# Side-chain substitutions in a minibinder against a Eubacteriales carrier domain-containing protein

The target was a carrier domain-containing protein from Eubacteriales.

Target sequence: MEKKEIKDKLLDIIEEEVPEVDKNAIDTSASLSDDGLDSVSLIKVIVDAEKEFDVVFDDRELALNKYENLNDVVELIEEKLQ

Starting binder sequence: SNELFASKVVDALIEADTPLAKQLLAIYYKADGERSEKVFEEGKGQLKALLKKYPNDTKARILIKLVSIAVWLLQQEARANQ

This is the structural model for those sequences.
């Protein structure tokens, strides 16, 4: 699955879980807070992504705050699909 | 911060007000109160068992994952204070 498809699906998940965020205004290279995502909303998005992409994130991956932006999440999903 | 994240997790569990949410609160509070490796490992085991019980319930899995992260963060904090 290519990064563009992963990104598009992730944006659809965000629109569903965080309806106050306009998916068309999201800059996936901006900080998560600039895109309107806090740590709890990010976990909701990631748990939905686990179902959408049939992947598993362990607690370490979720807790380390390695995700500076949504592109980091896209890359991790891509890595897990390989 | 970790305290802000944990506060939001507790609020989400209180709001959910289900038997599962009450069980998750008990797991979190025991880990936060005792801060021992024995209790952290017991809590992780309980959380893994709960994830297996709810393989298709995304809302339950979100709550379980949130507590799992909160417990993991408590463990790292306790280790850092040694």

All structures and outcomes described here came from computation, and no affinity was measured.

## 1. Binder position 61

Changing arginine 61 to leucine left the predicted affinity essentially unchanged. In the binder's fourth helix, Arg61 had only grazed target Val47, and leucine brushed Val47 and Lys51 just as lightly. Binder Trp72 lost its contact with target Leu64, at no evident cost. The starting design remained the baseline.

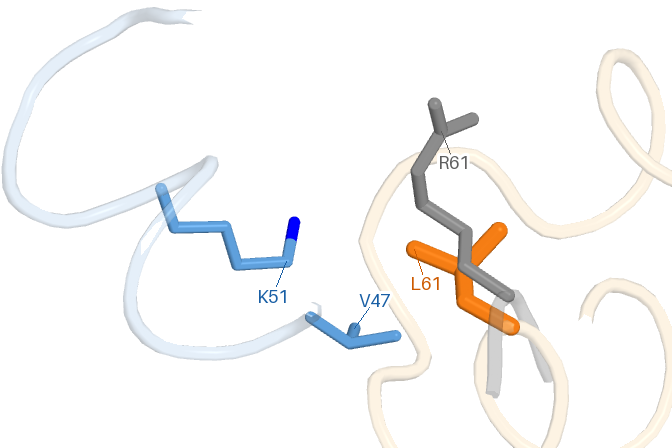
Arginine 61 to leucine near target Val47 and Lys51, with the old side chain in gray, the new one in orange and target residues in blue. Each close-up shows one of several predicted models, with close polar atoms joined by dashes; the text follows the consensus of the predictions, so the two can differ.

## 2. Binder positions 5 and 8

Substituting phenylalanine 5 to methionine and lysine 8 to isoleucine was expected to reduce affinity. In the first helix, Phe5 had rested against target Ser39 and Val40, while Lys8 lay on Val40 and formed a salt bridge with Asp38. The variant could not be placed reliably on the target, and the loss of the ring could not be separated from that of the charge.

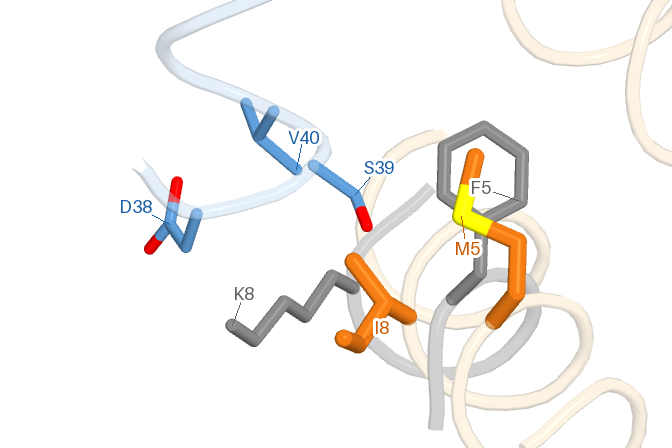
Phenylalanine 5 to methionine and lysine 8 to isoleucine, with target Asp38, Ser39 and Val40.

## 3. Binder positions 8 and 65

The modelled interaction became much weaker with lysine 8 to aspartate and lysine 65 to methionine. Lys65, in the fourth helix, had packed against target Val47, formed a salt bridge with Glu50 and donated a hydrogen bond to the backbone of Phe57. Methionine could supply neither polar interaction, and aspartate brought a negative charge toward target Asp38. Either might have explained why no dependable binding pose emerged.

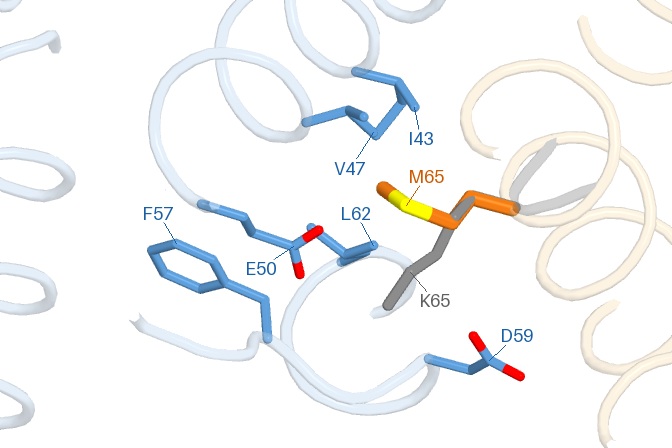
Lysine 65 to methionine, overlaid on the baseline pose, with target Val47, Glu50 and Phe57.

## 4. Binder positions 8 and 73

Lysine 8 to glutamate, combined with leucine 73 to lysine, made no appreciable difference to the score. Glu8 still packed against target Val40, although it now placed a like charge beside Asp38. Lys73 gave up leucine's marginal contact with target Ala63. Tolerance of the charge reversal suggested that the Asp38 salt bridge was dispensable.

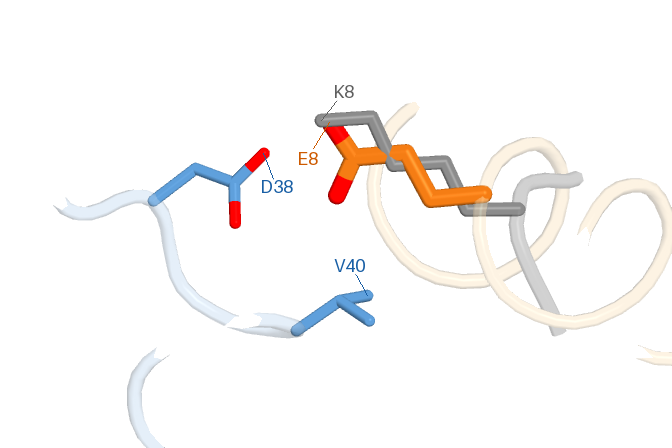
Lysine 8 to glutamate beside target Asp38 and Val40.

## 5. Binder positions 65 and 66

Lysine 65 to histidine with leucine 66 to glutamine was computed to be strongly unfavorable. The model gave no trustworthy arrangement of the complex. Histidine, shorter and mostly uncharged, probably could not reproduce lysine's bonds to target Glu50 and Phe57, while glutamine put a polar amide where Leu66 had covered target Ile43. Their individual costs were unresolved.

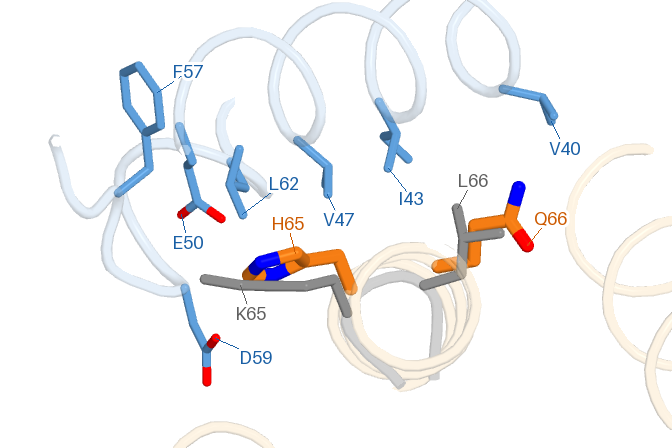
Lysine 65 to histidine and leucine 66 to glutamine, with target Ile43, Val47, Glu50 and Phe57.

## 6. Binder position 73

Leucine 73 to asparagine was expected neither to help nor to hurt. The faint contact with target Ala63 disappeared, as it had with lysine, suggesting that this fourth-helix position contributed little.

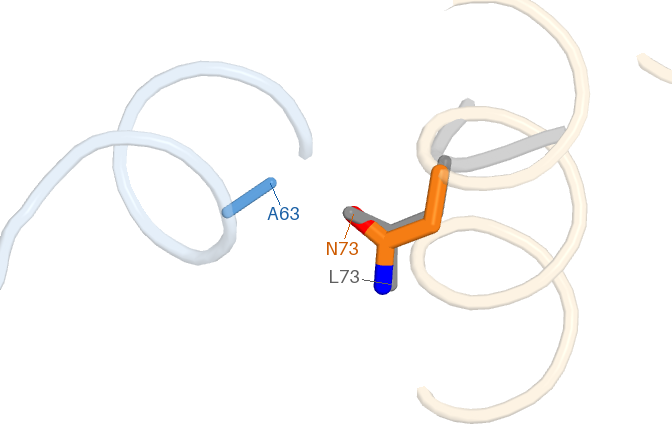
Leucine 73 to asparagine near target Ala63.

## 7. Binder position 62

The design carrying isoleucine 62 to leucine was inferior by the score. Ile62, in the fourth helix, had packed against target Lys44 and Val47, whereas the variant's placement was uncertain. Because the two residues are hydrophobic isomers, shape was the likely cause, as leucine branches farther from the backbone.

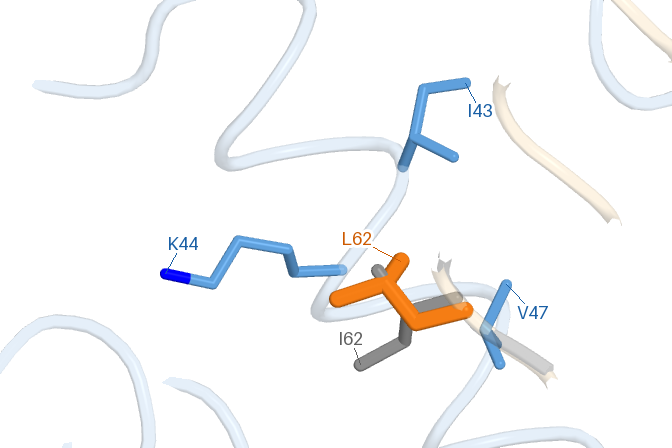
Isoleucine 62 to leucine, with target Ile43, Lys44 and Val47.

## 8. Binder position 78

With alanine 78 to tyrosine, the modelled interaction stayed about the same. Neither side chain made a persistent contact with the target, so the added ring, near the end of the fourth helix, apparently lay outside the interface.

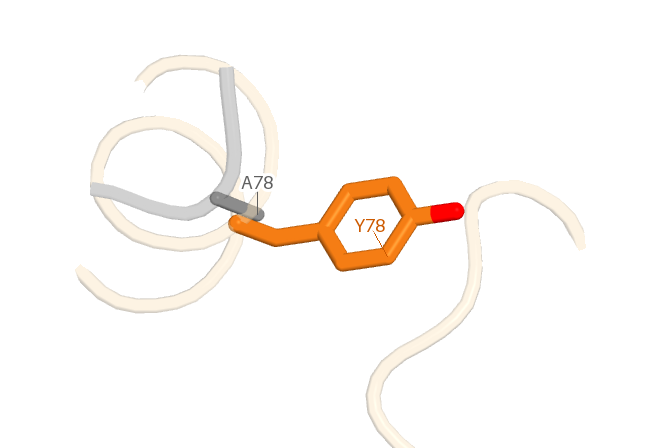
Alanine 78 to tyrosine, with no target residue close enough to be drawn.

## 9. Binder position 65

Lysine 65 to leucine was expected to reduce affinity sharply. This single substitution was enough to leave the complex without a well-defined pose. Leucine offered a hydrophobic surface for target Val47 but no amino group for Glu50 or the Phe57 backbone, implying that lysine's charged tip and long reach were central.

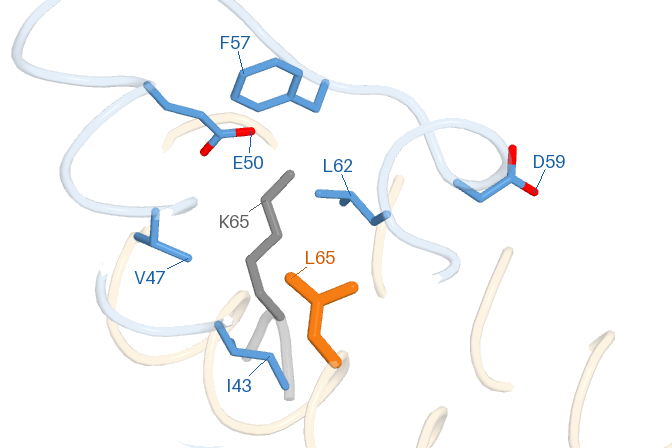
Lysine 65 to leucine, with target Val47, Glu50 and Phe57.

## 10. Binder positions 62 and 65

Together, isoleucine 62 to methionine and lysine 65 to tyrosine were computed to be highly unfavorable. Both original residues had packed against target Val47, and the variant could not be docked with certainty. Tyrosine can donate a hydrogen bond but cannot replace the salt bridge to target Glu50. Methionine's own effect remained unknown.

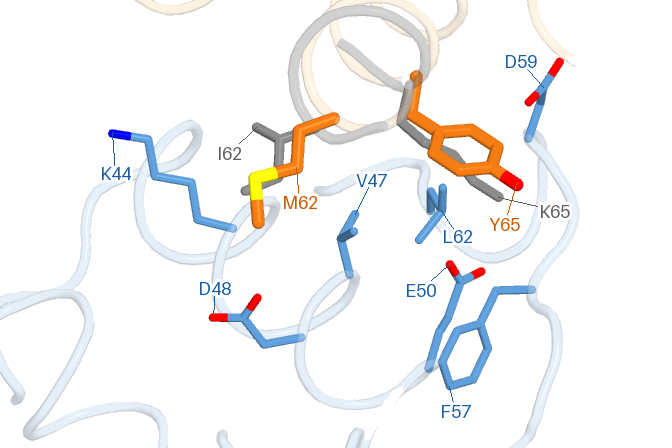
Lysine 65 to tyrosine and isoleucine 62 to methionine, with target Lys44, Val47, Glu50 and Phe57.

## 11. Binder position 65

Lysine 65 to phenylalanine made the modelled interaction far weaker. No reliable pose was found. As with leucine, a nonpolar side chain seemed unable to compensate for the bonds to target Glu50 and Phe57, even with a larger surface.

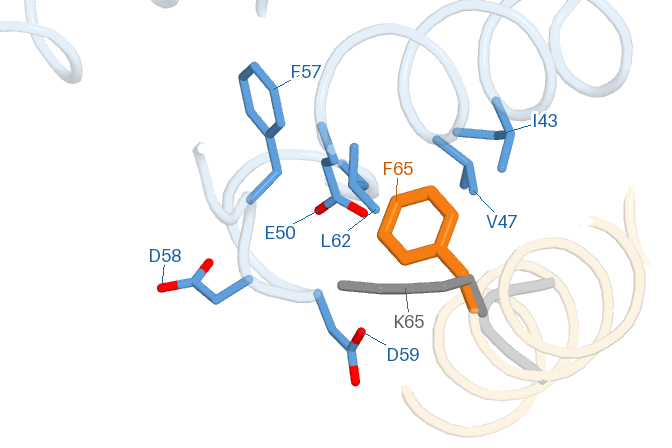
Lysine 65 to phenylalanine, overlaid on the baseline pose, with target Val47, Glu50 and Phe57.

## 12. Binder positions 5 and 65

Phenylalanine 5 to tyrosine, paired with lysine 65 to isoleucine, was markedly inferior by the score. The binder's position was again uncertain. Losing Lys65 could plausibly account for this alone, so little was learned about adding a hydroxyl near target Ser39 and Val40.

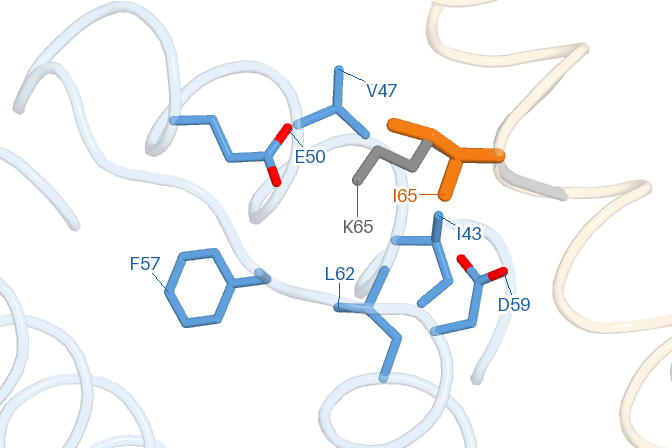
Lysine 65 to isoleucine, overlaid on the baseline pose, with target Val47, Glu50 and Phe57.

## 13. Binder positions 62 and 72

Isoleucine 62 to threonine with tryptophan 72 to tyrosine was expected to enhance affinity, and this design became the baseline. Thr62 kept the contact with target Lys44 but released Val47, which binder Thr58 now touched. Farther along the helix, Trp72 had lain on target Ala63 and Leu64, whereas Tyr72 lay on Arg60 and Ala63. Binder Phe5 lost contact with target Val40.

Threonine retains isoleucine's branching near the backbone, and the smaller side chains may have let the helix settle differently. Neither substitution was tested alone, so the gain belonged to the pair.

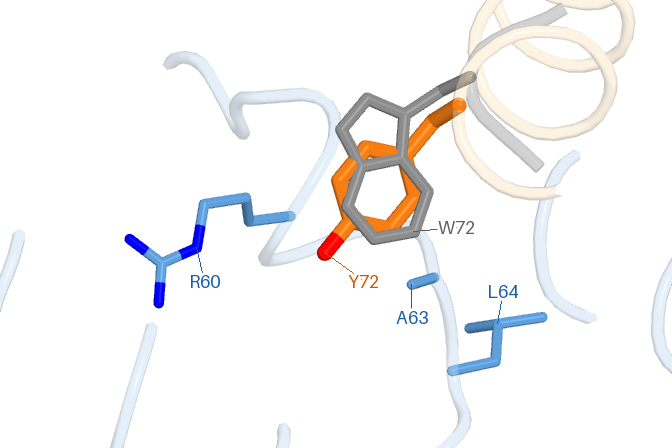
Tryptophan 72 to tyrosine, with target Arg60, Ala63 and Leu64.

## 14. Binder position 69

The modelled interaction grew much stronger with isoleucine 69 to phenylalanine, which was carried into the baseline. In the preceding design, Ile69 had packed against target Ile43 and Leu62. The ring kept both contacts and also reached Ala63, which binder Tyr72 relinquished. Binder Phe5 gained contacts with target Val40 and Ile43, and binder Lys65 with Val47. The larger, flat side chain probably filled this hydrophobic patch more completely and seated both contacting helices more closely.

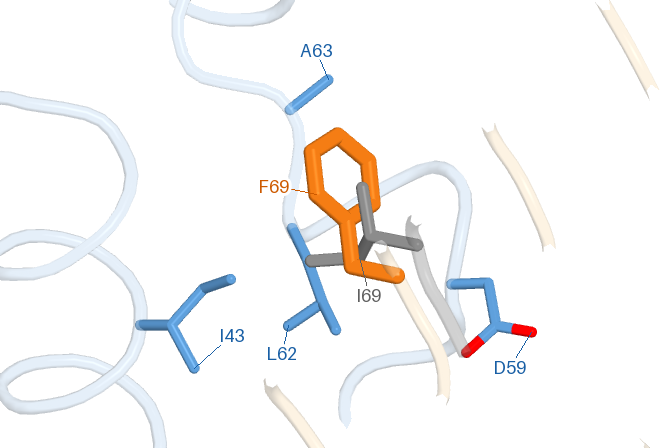
Isoleucine 69 to phenylalanine, with target Ile43, Leu62 and Ala63.

## 15. Binder position 5

Phenylalanine 5 to methionine, now on its own, was expected to hurt. Phe5 had spanned target Ser39, Val40 and Ile43, but methionine retained only Ser39. The flexible chain appeared to cover the hydrophobic residues less well than the ring, which may also have contributed to the result in design 2.

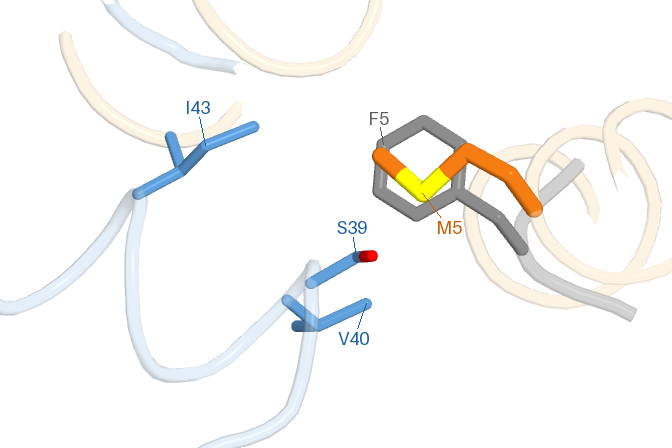
Phenylalanine 5 to methionine, with target Ser39, Val40 and Ile43.

## 16. Binder positions 61 and 69

Arginine 61 to tyrosine with phenylalanine 69 to leucine was far inferior by the score. Tyr61 packed against target Val47 and Lys51, where arginine had only skimmed Val47 and Glu50. Leu69 kept target Ile43, Leu62 and Ala63, and added packing and a backbone hydrogen bond with Asp59. Binder Tyr72 regained target Ala63, but binder Phe5 lost target Ile43 and binder Lys65 lost target Leu62.

These contacts did not readily explain so large a decline. Removal of the ring at position 69 was a plausible cause, although Tyr61 could not be excluded.

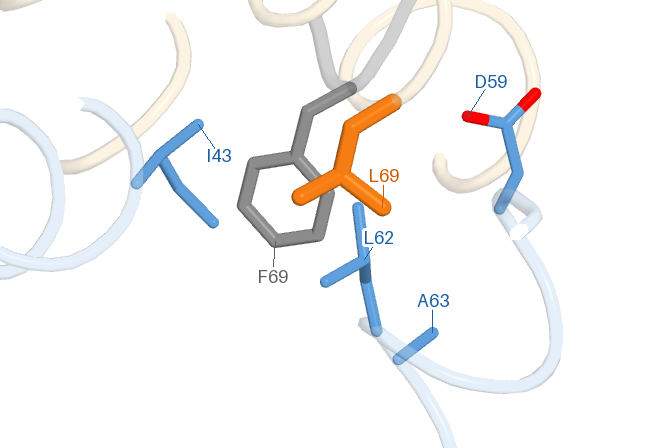
Phenylalanine 69 to leucine, with target Ile43, Asp59, Leu62 and Ala63.

## 17. Binder positions 5 and 69

A large loss of affinity was predicted for phenylalanine 5 to tyrosine with phenylalanine 69 to arginine. The variant had no convincing pose. Arginine brought a charge to the hydrophobic patch of target Ile43, Leu62 and Ala63, probably a poor match, although the hydroxyl of Tyr5 might also have interfered near Val40 and Ile43.

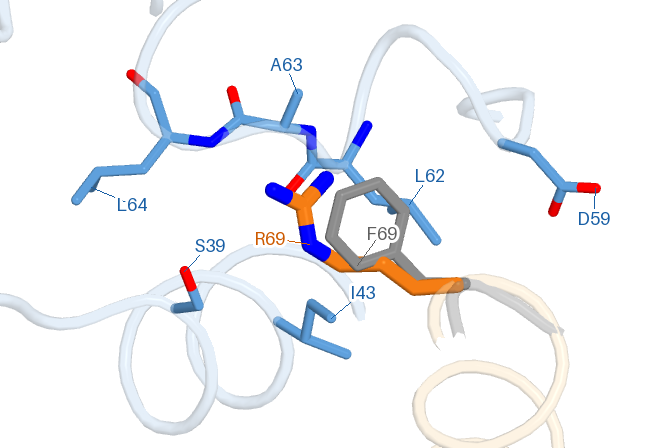
Phenylalanine 69 to arginine, overlaid on the baseline pose, with target Ile43, Leu62 and Ala63.

## 18. Binder positions 61 and 72

Arginine 61 to lysine and tyrosine 72 to isoleucine were together computed to be very unfavorable. The complex could not be modelled with confidence. In the baseline, Tyr72 had rested against target Asp59 and Arg60, which the shorter isoleucine might not reach. Since lysine preserved the charge of a peripheral residue, the missing ring was the likelier, though unproven, cause.

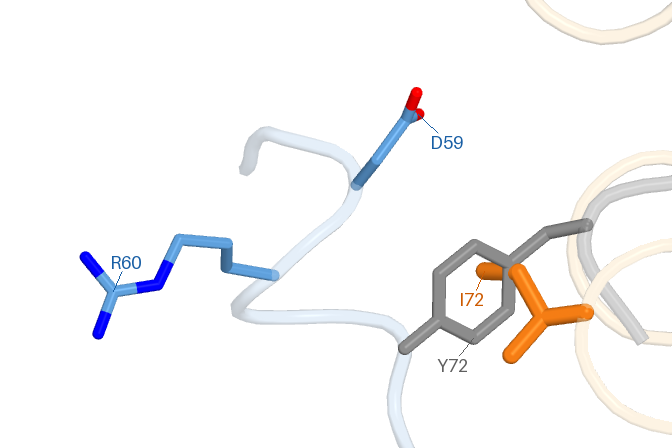
Tyrosine 72 to isoleucine, with target Asp59 and Arg60.

## 19. Binder position 8

Lysine 8 to arginine had no clear effect on predicted affinity. Arginine reproduced both the salt bridge with target Asp38 and the packing against Val40, and the baseline kept its lysine.

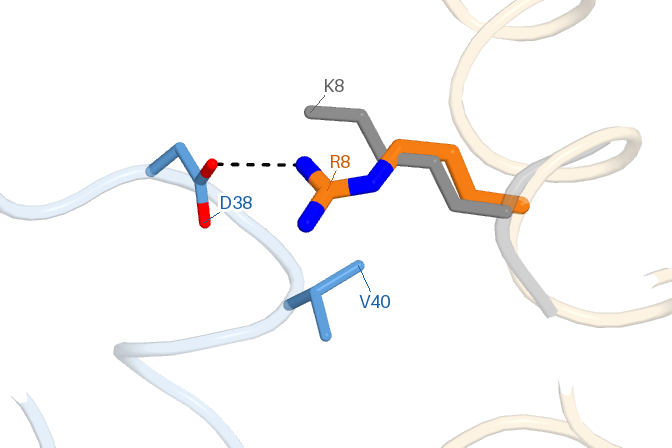
Lysine 8 to arginine beside target Asp38 and Val40.

## The final design and the target's preferences

Design 14 was the best overall, with a confidently modelled interface and a score far superior to that of the start. It carried isoleucine 62 to threonine, isoleucine 69 to phenylalanine and tryptophan 72 to tyrosine.

Final binder sequence: SNELFASKVVDALIEADTPLAKQLLAIYYKADGERSEKVFEEGKGQLKALLKKYPNDTKARTLIKLVSFAVYLLQQEARANQ

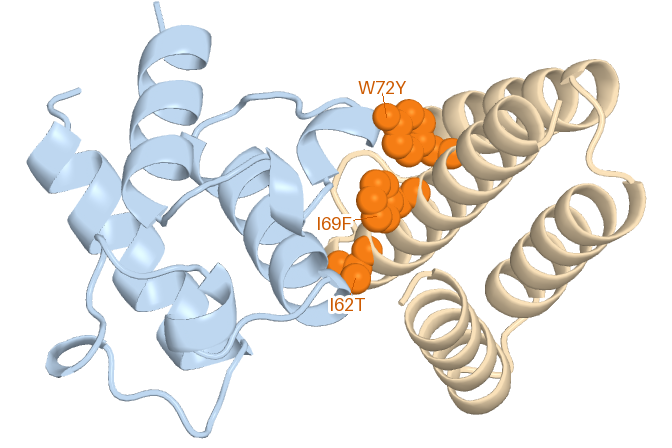
The final complex, with the target in pale blue, the binder in pale orange and the side chains that differ from the start as orange spheres.

The predictions favored aromatic cover of the target's hydrophobic surface, with binder Phe69 on Ile43, Leu62 and Ala63, and binder Phe5 on Ser39, Val40 and Ile43. They also favored lysine at binder position 65, whose chain lay along target Val47 and Leu62 while its amino group engaged Glu50 and the Phe57 backbone. Around these, binder Thr62 against target Lys44 and binder Tyr72 against target Asp59 and Arg60 were preferred as a pair. Binder Leu66 packed against target Val40 and Ile43, and binder Ser68 hydrogen-bonded to target Asp59, though neither was varied alone.

The predictions argued against uncharged replacements for binder Lys65, methionine at position 5 and leucine at position 62. Giving up the rings at positions 69 and 72 also appeared costly, although only paired substitutions tested this. Binder position 8 tolerated long side chains of either charge, and the single substitutions tried at the peripheral positions 61, 73 and 78 offered no predicted gain.